Design review of a nanobody against a DUF1844 domain-containing protein

An aspartate set among leucines marked the binding site, a largely helical surface of a DUF1844 domain-containing protein from Verrucomicrobiota. The binder was a 126-residue nanobody. All structures, and the effect of every substitution, were inferred by computation rather than measured.

Target sequence: MAEVQKDTIGSREDTLRFLDLVGLFSTQGMMALGKLANPATGKAEKNLAAAQLFIDMLDMLERKTRNNLTADEAKVLRSALTDLRLMFVEESKASTEPSKSEAQETGTNETKVRFQKKYD

Starting nanobody: DVQLVESGGGLVQAGGSLRLSCAASGFPSSFSGMYWGRQAPGKGREWVSGIQVSLGVTAYASSVKGRFTISRDNAKNTLYLQMNNLKPEDTALYYCVKGFFTPKSDIEILEKYGYWGQGTQVTVSS

Numbering is sequential along each chain and follows no antibody scheme. In the starting model the aspartate, target D20, formed hydrogen bonds with binder S32 in CDR1 and the backbone of binder F101 in CDR3. CDR2 covered the target from L24 to the loop bearing L36 and P39, while CDR3 lay across the helices and made salt bridges with target D72, K75 and D83. Each step was made on the baseline, meaning the best design so far, and judged against it.

Step 1. Y113W+G114Y changed two CDR3 residues. The tyrosine had packed against target T15, L16 and D72 and hydrogen-bonded to D72 and R12, while the glycine grazed R12. The prediction was a probable impairment. W113 kept a bond to target D72, but Y114 found no steady partner, the pose shifted, and binder F101 lost its bond to target D20. The combined bulk may have been too much for this end of the loop.

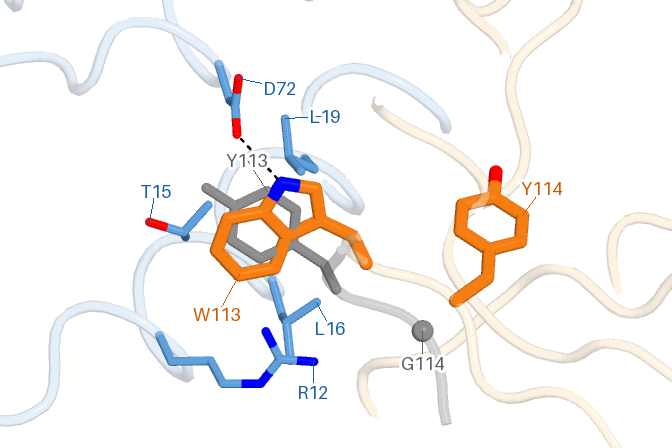
Y113W+G114Y is shown with old side chains in gray, new ones in orange, and target R12, T15, L16, L19 and D72 in blue. In every panel, a dashed line is a polar contact in that particular model; only those that persist from model to model count as bonds in the text.

Step 2. S30G+F31R replaced a CDR1 serine that brushed target D20 and a phenylalanine that rested on L16. With these substitutions, the binder was expected to grip about as tightly as the baseline, and they were not kept. R31 formed a salt bridge with target E13, while binder S32 lost its backbone bond to D20. The new charge pair plausibly just offset the lost packing and bond.

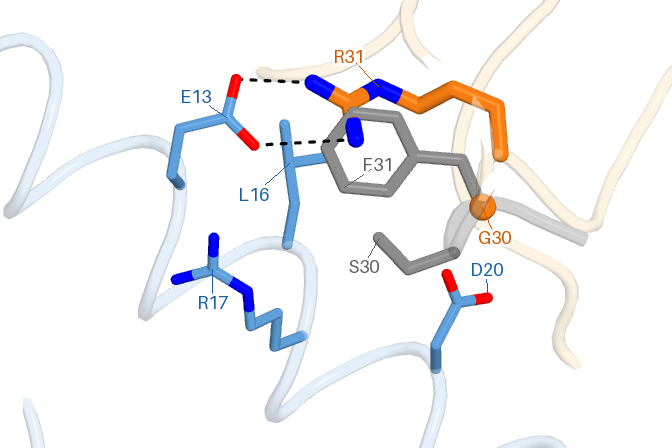
S30G+F31R is shown beside target E13, L16, R17 and D20.

Step 3. L55D+P103L altered a CDR2 leucine lying on target L24 and T27 and a CDR3 proline seated against S26, T27 and M30. Afterward the binder showed a predicted loss in affinity. D55 only skimmed target Q28 and P39, and L103 met M30 and L36 in a shifted pose that brought binder Q52 onto target L24 and T27. Either a charge on a largely nonpolar patch or the loss of the proline's fit could have been responsible.

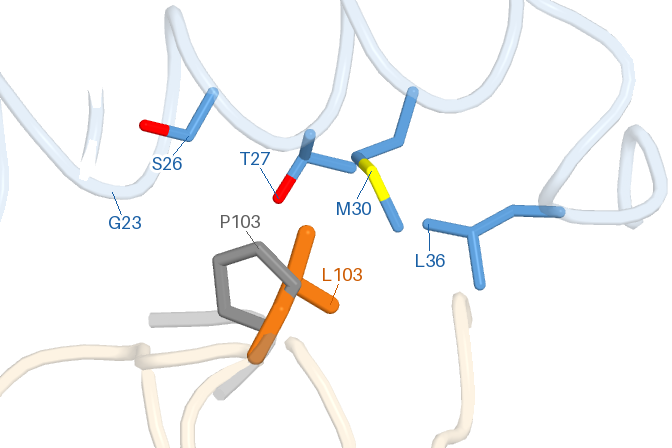
P103L is shown with target G23, S26, T27, M30 and L36.

Step 4. G56F+I109P replaced a CDR2 glycine at the edge of target P39 and a CDR3 isoleucine packed against D72 and V76. The computed verdict was a probable impairment. F56 settled on target P39, but P109 held only V76, and the salt bridge from binder D106 to target K75 disappeared. Proline restricts the backbone and may have distorted this stretch of CDR3.

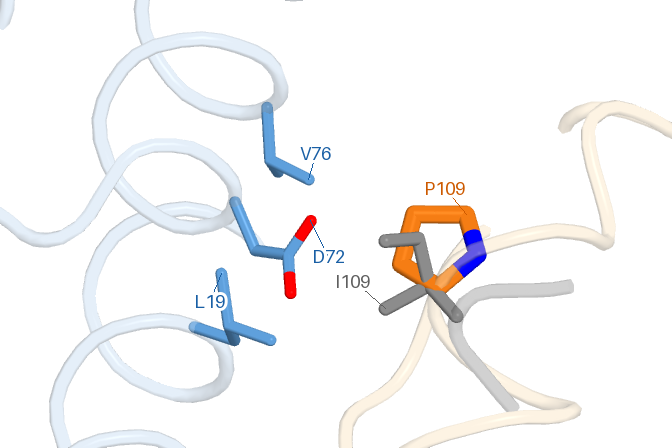
I109P is shown near target L19, D72 and V76.

Step 5. G33E+Y115G changed a CDR1 glycine in faint contact with target D20 and a CDR3 tyrosine that grazed R12, E13 and L16. Once both were made, the modelled grip was looser than the baseline's. Neither new residue held a steady contact, the pose moved, and binder S32 and F101 lost their backbone bonds to target D20, which paired with binder K98 instead. A glutamate so near that aspartate was probably repelled, though the tyrosine may also have supported CDR3.

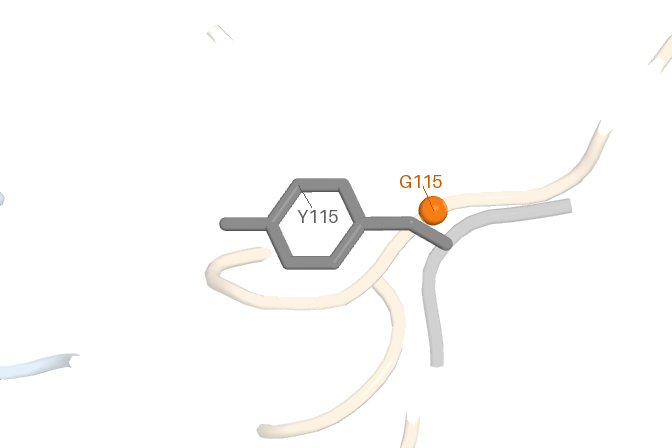
Y115G is shown with the old binder laid onto the new pose and no target residue near enough to draw.

Step 6. F31Y+G114H added a hydroxyl to the ring resting on target L16 and enlarged the glycine beside R12. Predicted affinity fell below the baseline's. Y31 stayed on target L16, H114 made no lasting contact, and the pose shifted, breaking the backbone bonds from binder F101 to target D20 and from binder Y113 to target R12. Together with step 1, this suggested that large residues fit poorly at binder position 114, although neither step isolated it.

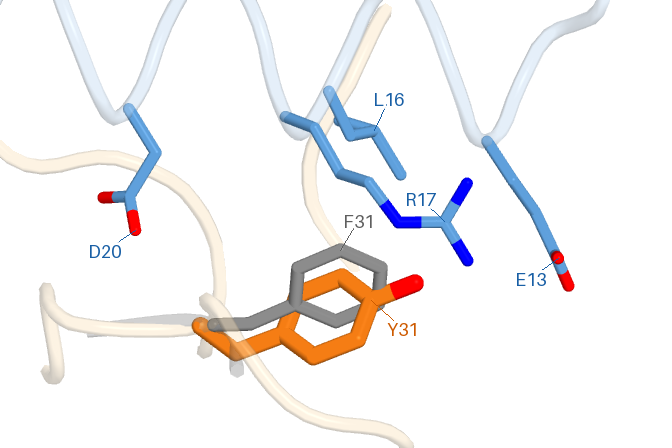
F31Y is shown beside target E13, L16, R17 and D20.

Step 7. V57K+A59G changed two CDR2 residues, a valine nestled among target T27, M31, L36 and P39 and an alanine with no steady contact. The prediction was a severe impairment. The variant could not be placed reliably on the target, so its contacts were unknown. Forcing a long, charged lysine into the valine's hydrophobic niche seemed the likelier cause.

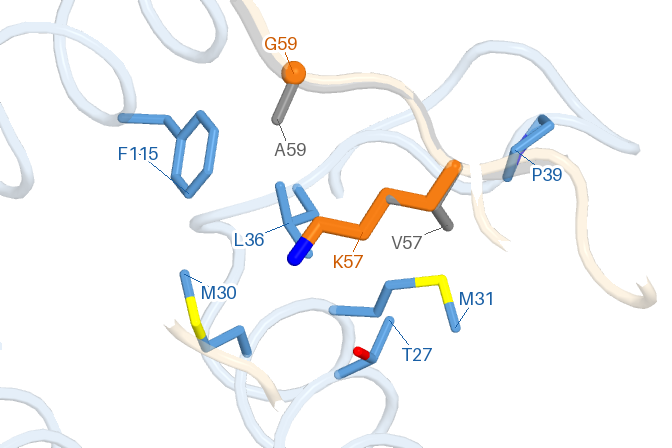
V57K+A59G is laid onto the earlier design's pose, with target T27, M30, M31, L36, P39 and F115.

Step 8. S32K+Q52W replaced the serine that made two hydrogen bonds to target D20 and a CDR2 glutamine that brushed L24. So changed, the binder was expected to hold more loosely than the baseline. W52 packed against target L24, but K32 made no steady contact, despite carrying the charge opposite to D20's. One or both side chains may have been too large for the space.

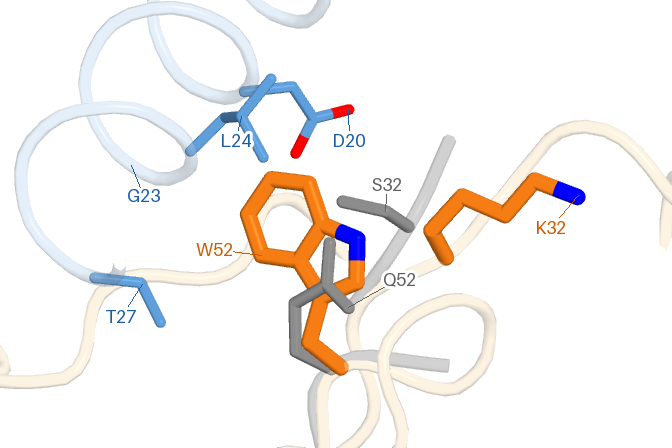
S32K+Q52W is shown with target D20, G23, L24 and T27.

Step 9. F100L+K112N altered a CDR3 phenylalanine lying on target L19 and D20 and a lysine that packed and formed a salt bridge with D72. A large loss in predicted affinity followed. L100 still covered target L19 and D20 and added L16, whereas N112 hardly reached R12 or D72. Binder F101 and K104 also lost their links to target D20 and D83, respectively. The missing salt bridges were a plausible cause, though the leucine could not be cleared.

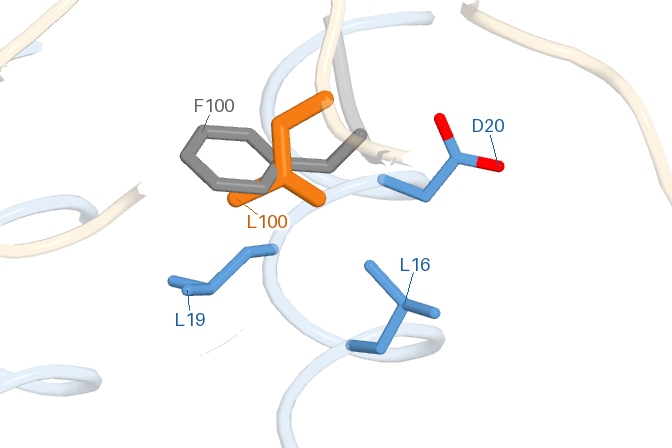
F100L is shown against target L16, L19 and D20.

Step 10. V57L+Y113N lengthened the valine among target T27, M31, L36 and P39 and shrank the tyrosine that contacted R12, T15, L16 and D72. This was computed to be a probable impairment. L57 retained only target P39, while N113 touched T15 and L19 and bonded to D72 but left L16. The CDR2 niche apparently selected for shape as well as hydrophobicity, and a hydrogen bond may not have made up for the missing ring.

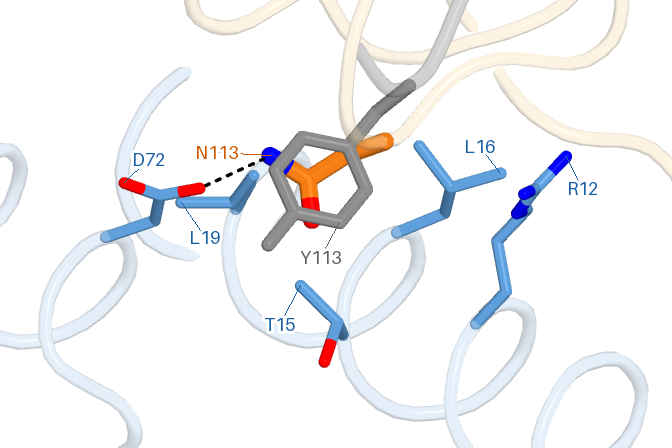
Y113N is shown with target R12, T15, L16, L19 and D72.

Step 11. G33S+P103N put polar residues in place of the glycine near target D20 and the proline on S26, T27 and M30. With both in place, the predicted grip was weaker than the baseline's. S33 bonded to target D20, but the pose shifted and binder S32 and F101 lost their backbone bonds to it. N103 only grazed target M30 and A80. One new hydrogen bond seemingly did not repay those losses.

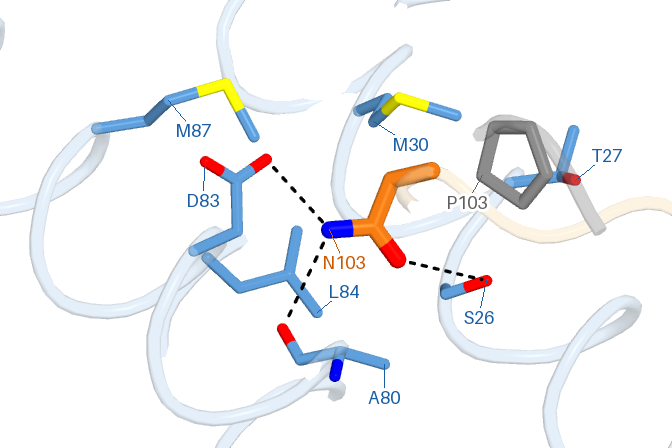
P103N is shown with target S26, T27, M30, A80 and D83 among the nearby residues.

Step 12. P103N+K104P+K112E replaced the same proline and the two lysines paired with target D83 and D72. Afterward, computed affinity lay far below the baseline's. In a shifted pose, N103 bonded to target D83, P104 met V113 and R114 in the target's tail, and E112 sat close to target D72. Losing two salt bridges and bringing like charges together probably accounted for much of the damage.

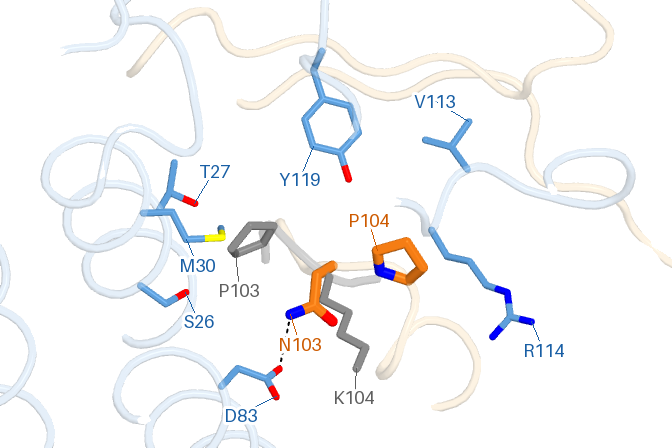
P103N+K104P is shown with target residues including S26, T27, M30, D83, V113 and R114.

Step 13. S32P+A59I replaced the serine bonded to target D20 and the CDR2 alanine that had no steady partner. The prediction was a probable improvement, and this design became the baseline. P32 only brushed target D20, and I59 just reached L36. Binder P103 gained packing with target G23 and binder Y113 with L19, while binder F31 left L16. These contacts did not readily explain the gain, which came despite two lost hydrogen bonds.

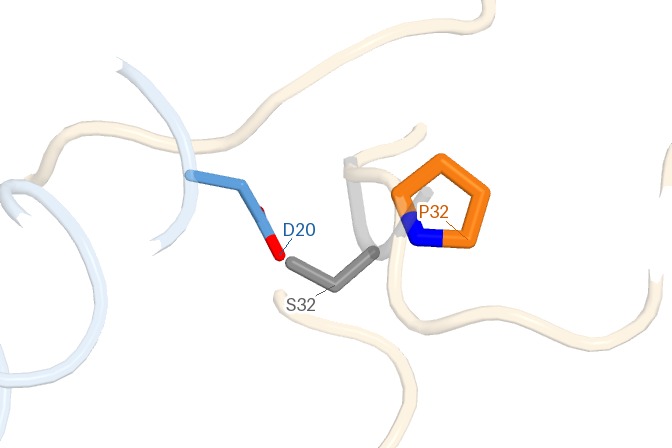
S32P is shown beside target D20.

Step 14. S30G+F100P+T102F changed a serine by then out of steady contact, the phenylalanine on target L19 and a CDR3 threonine on G23. Once these were made, the binder was expected to grip more tightly than the baseline, and all three were carried forward. G30 grazed target D20, P100 stayed on L19, and F102 spread across L19, V22, G23 and V76. Binder F31 regained target L16, though binder F101 lost its bond to D20. A glycine leaves a hollow on a helix, and the new ring plausibly filled the one at target G23, but its share of the gain was not isolated.

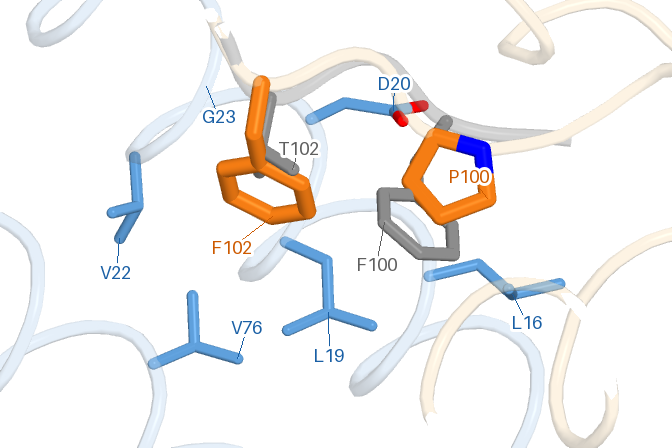
F100P+T102F is shown against target L16, L19, D20, V22, G23 and V76.

Step 15. Q52D+P103N altered the glutamine skimming target L24 and the proline on S26, T27 and M30. The result was a steep loss in predicted affinity. D52 had no steady contact, while N103 hydrogen-bonded to target S26 and T27 and touched L36. Binder V57, F101 and F102 lost packing with target M31, T27 and V22, respectively. Polar bonds again seemed a poor exchange for the proline's fit, though the added negative charge may also have hurt.

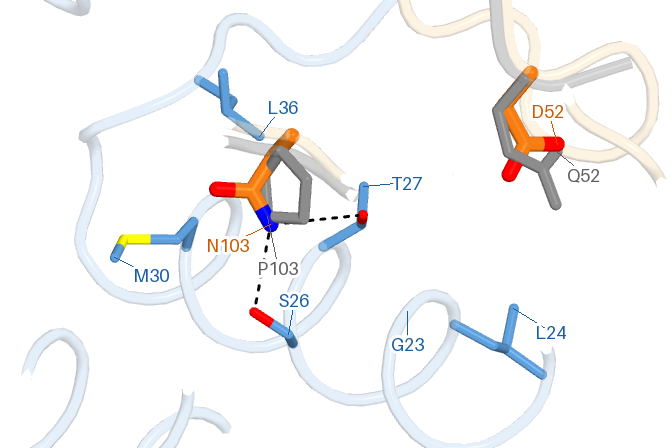
Q52D+P103N is shown with target G23, L24, S26, T27, M30 and L36.

Step 16. I59L+E108Q changed the isoleucine at the edge of target L36 and a CDR3 glutamate that in this baseline paired with K75. The computed outcome was a probable wash, so the baseline stood. L59 touched target L36 just as lightly, Q108 only grazed K75, and binder D106 lost its own bridge to that lysine. Salt bridges to target K75 therefore appeared to contribute little.

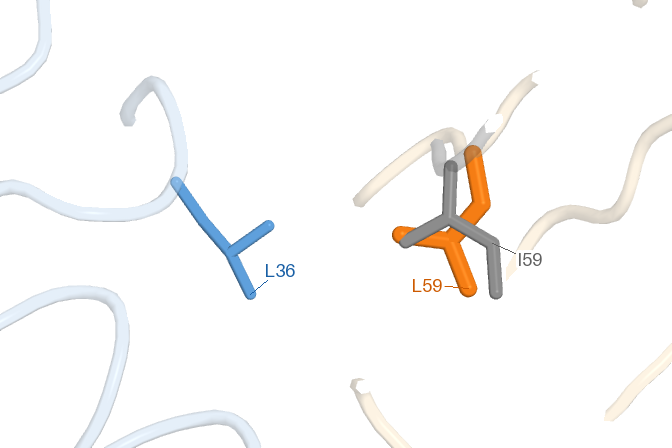
I59L is shown beside target L36.

Step 17. F31R+P32S replaced the phenylalanine on target L16 and returned the proline, by then packed against D20, to serine. With the pair in place, the modelled grip was tighter than the baseline's, and the design was adopted. R31 formed a salt bridge with target E13 and a backbone bond to D20. S32 recovered both of its bonds to that aspartate, and binder F101 its one. F31R had been part of a neutral pair in step 2, where S32 lost a bond, so its value may have depended on this fuller network.

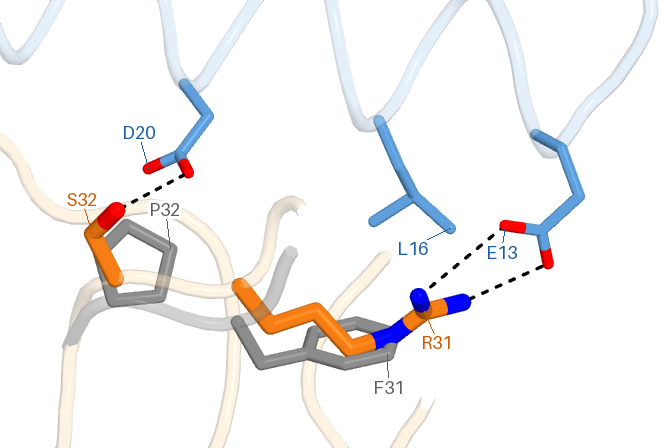
F31R+P32S is shown with target E13, L16 and D20.

The design from step 17 was the best overall. It differed from the start by S30G+F31R+A59I+F100P+T102F and was predicted to bind far better, with a confidently modelled interface.

Final nanobody: DVQLVESGGGLVQAGGSLRLSCAASGFPSGRSGMYWGRQAPGKGREWVSGIQVSLGVTIYASSVKGRFTISRDNAKNTLYLQMNNLKPEDTALYYCVKGPFFPKSDIEILEKYGYWGQGTQVTVSS

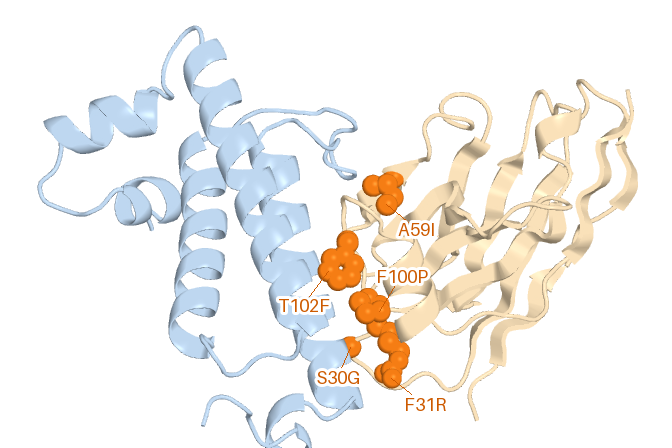
The whole final complex is shown with the target in pale blue, the binder in pale orange, and side chains that differ from the start as orange spheres.

Because substitutions always came in groups, preferences at single positions remained inferences. The predictions favored surrounding target D20 with hydrogen bonds from binder S32 and the backbones of R31 and F101, with the arginine also reaching target E13, although individual bonds could be traded away. Beside this they favored close nonpolar packing from the binder: proline at 100 on target L19, an aromatic ring at 102 over G23, proline at 103 against S26, T27 and M30, leucine at 55 on L24, and a compact valine at 57 by M31 and L36. Further along CDR3 they favored isoleucine at 109 on target V76, tyrosine at 113 between L16 and D72, and lysines at 104 and 112 for D83 and D72. Pairing with target K75 seemed dispensable.

The predictions disfavored designs with a charge at binder position 55 or 57, an acid at 33, 52 or 112, lysine at 32, proline at 109 or a bulky residue at 114. Every variant that replaced binder P103, V57 or K112 was also predicted to bind less well.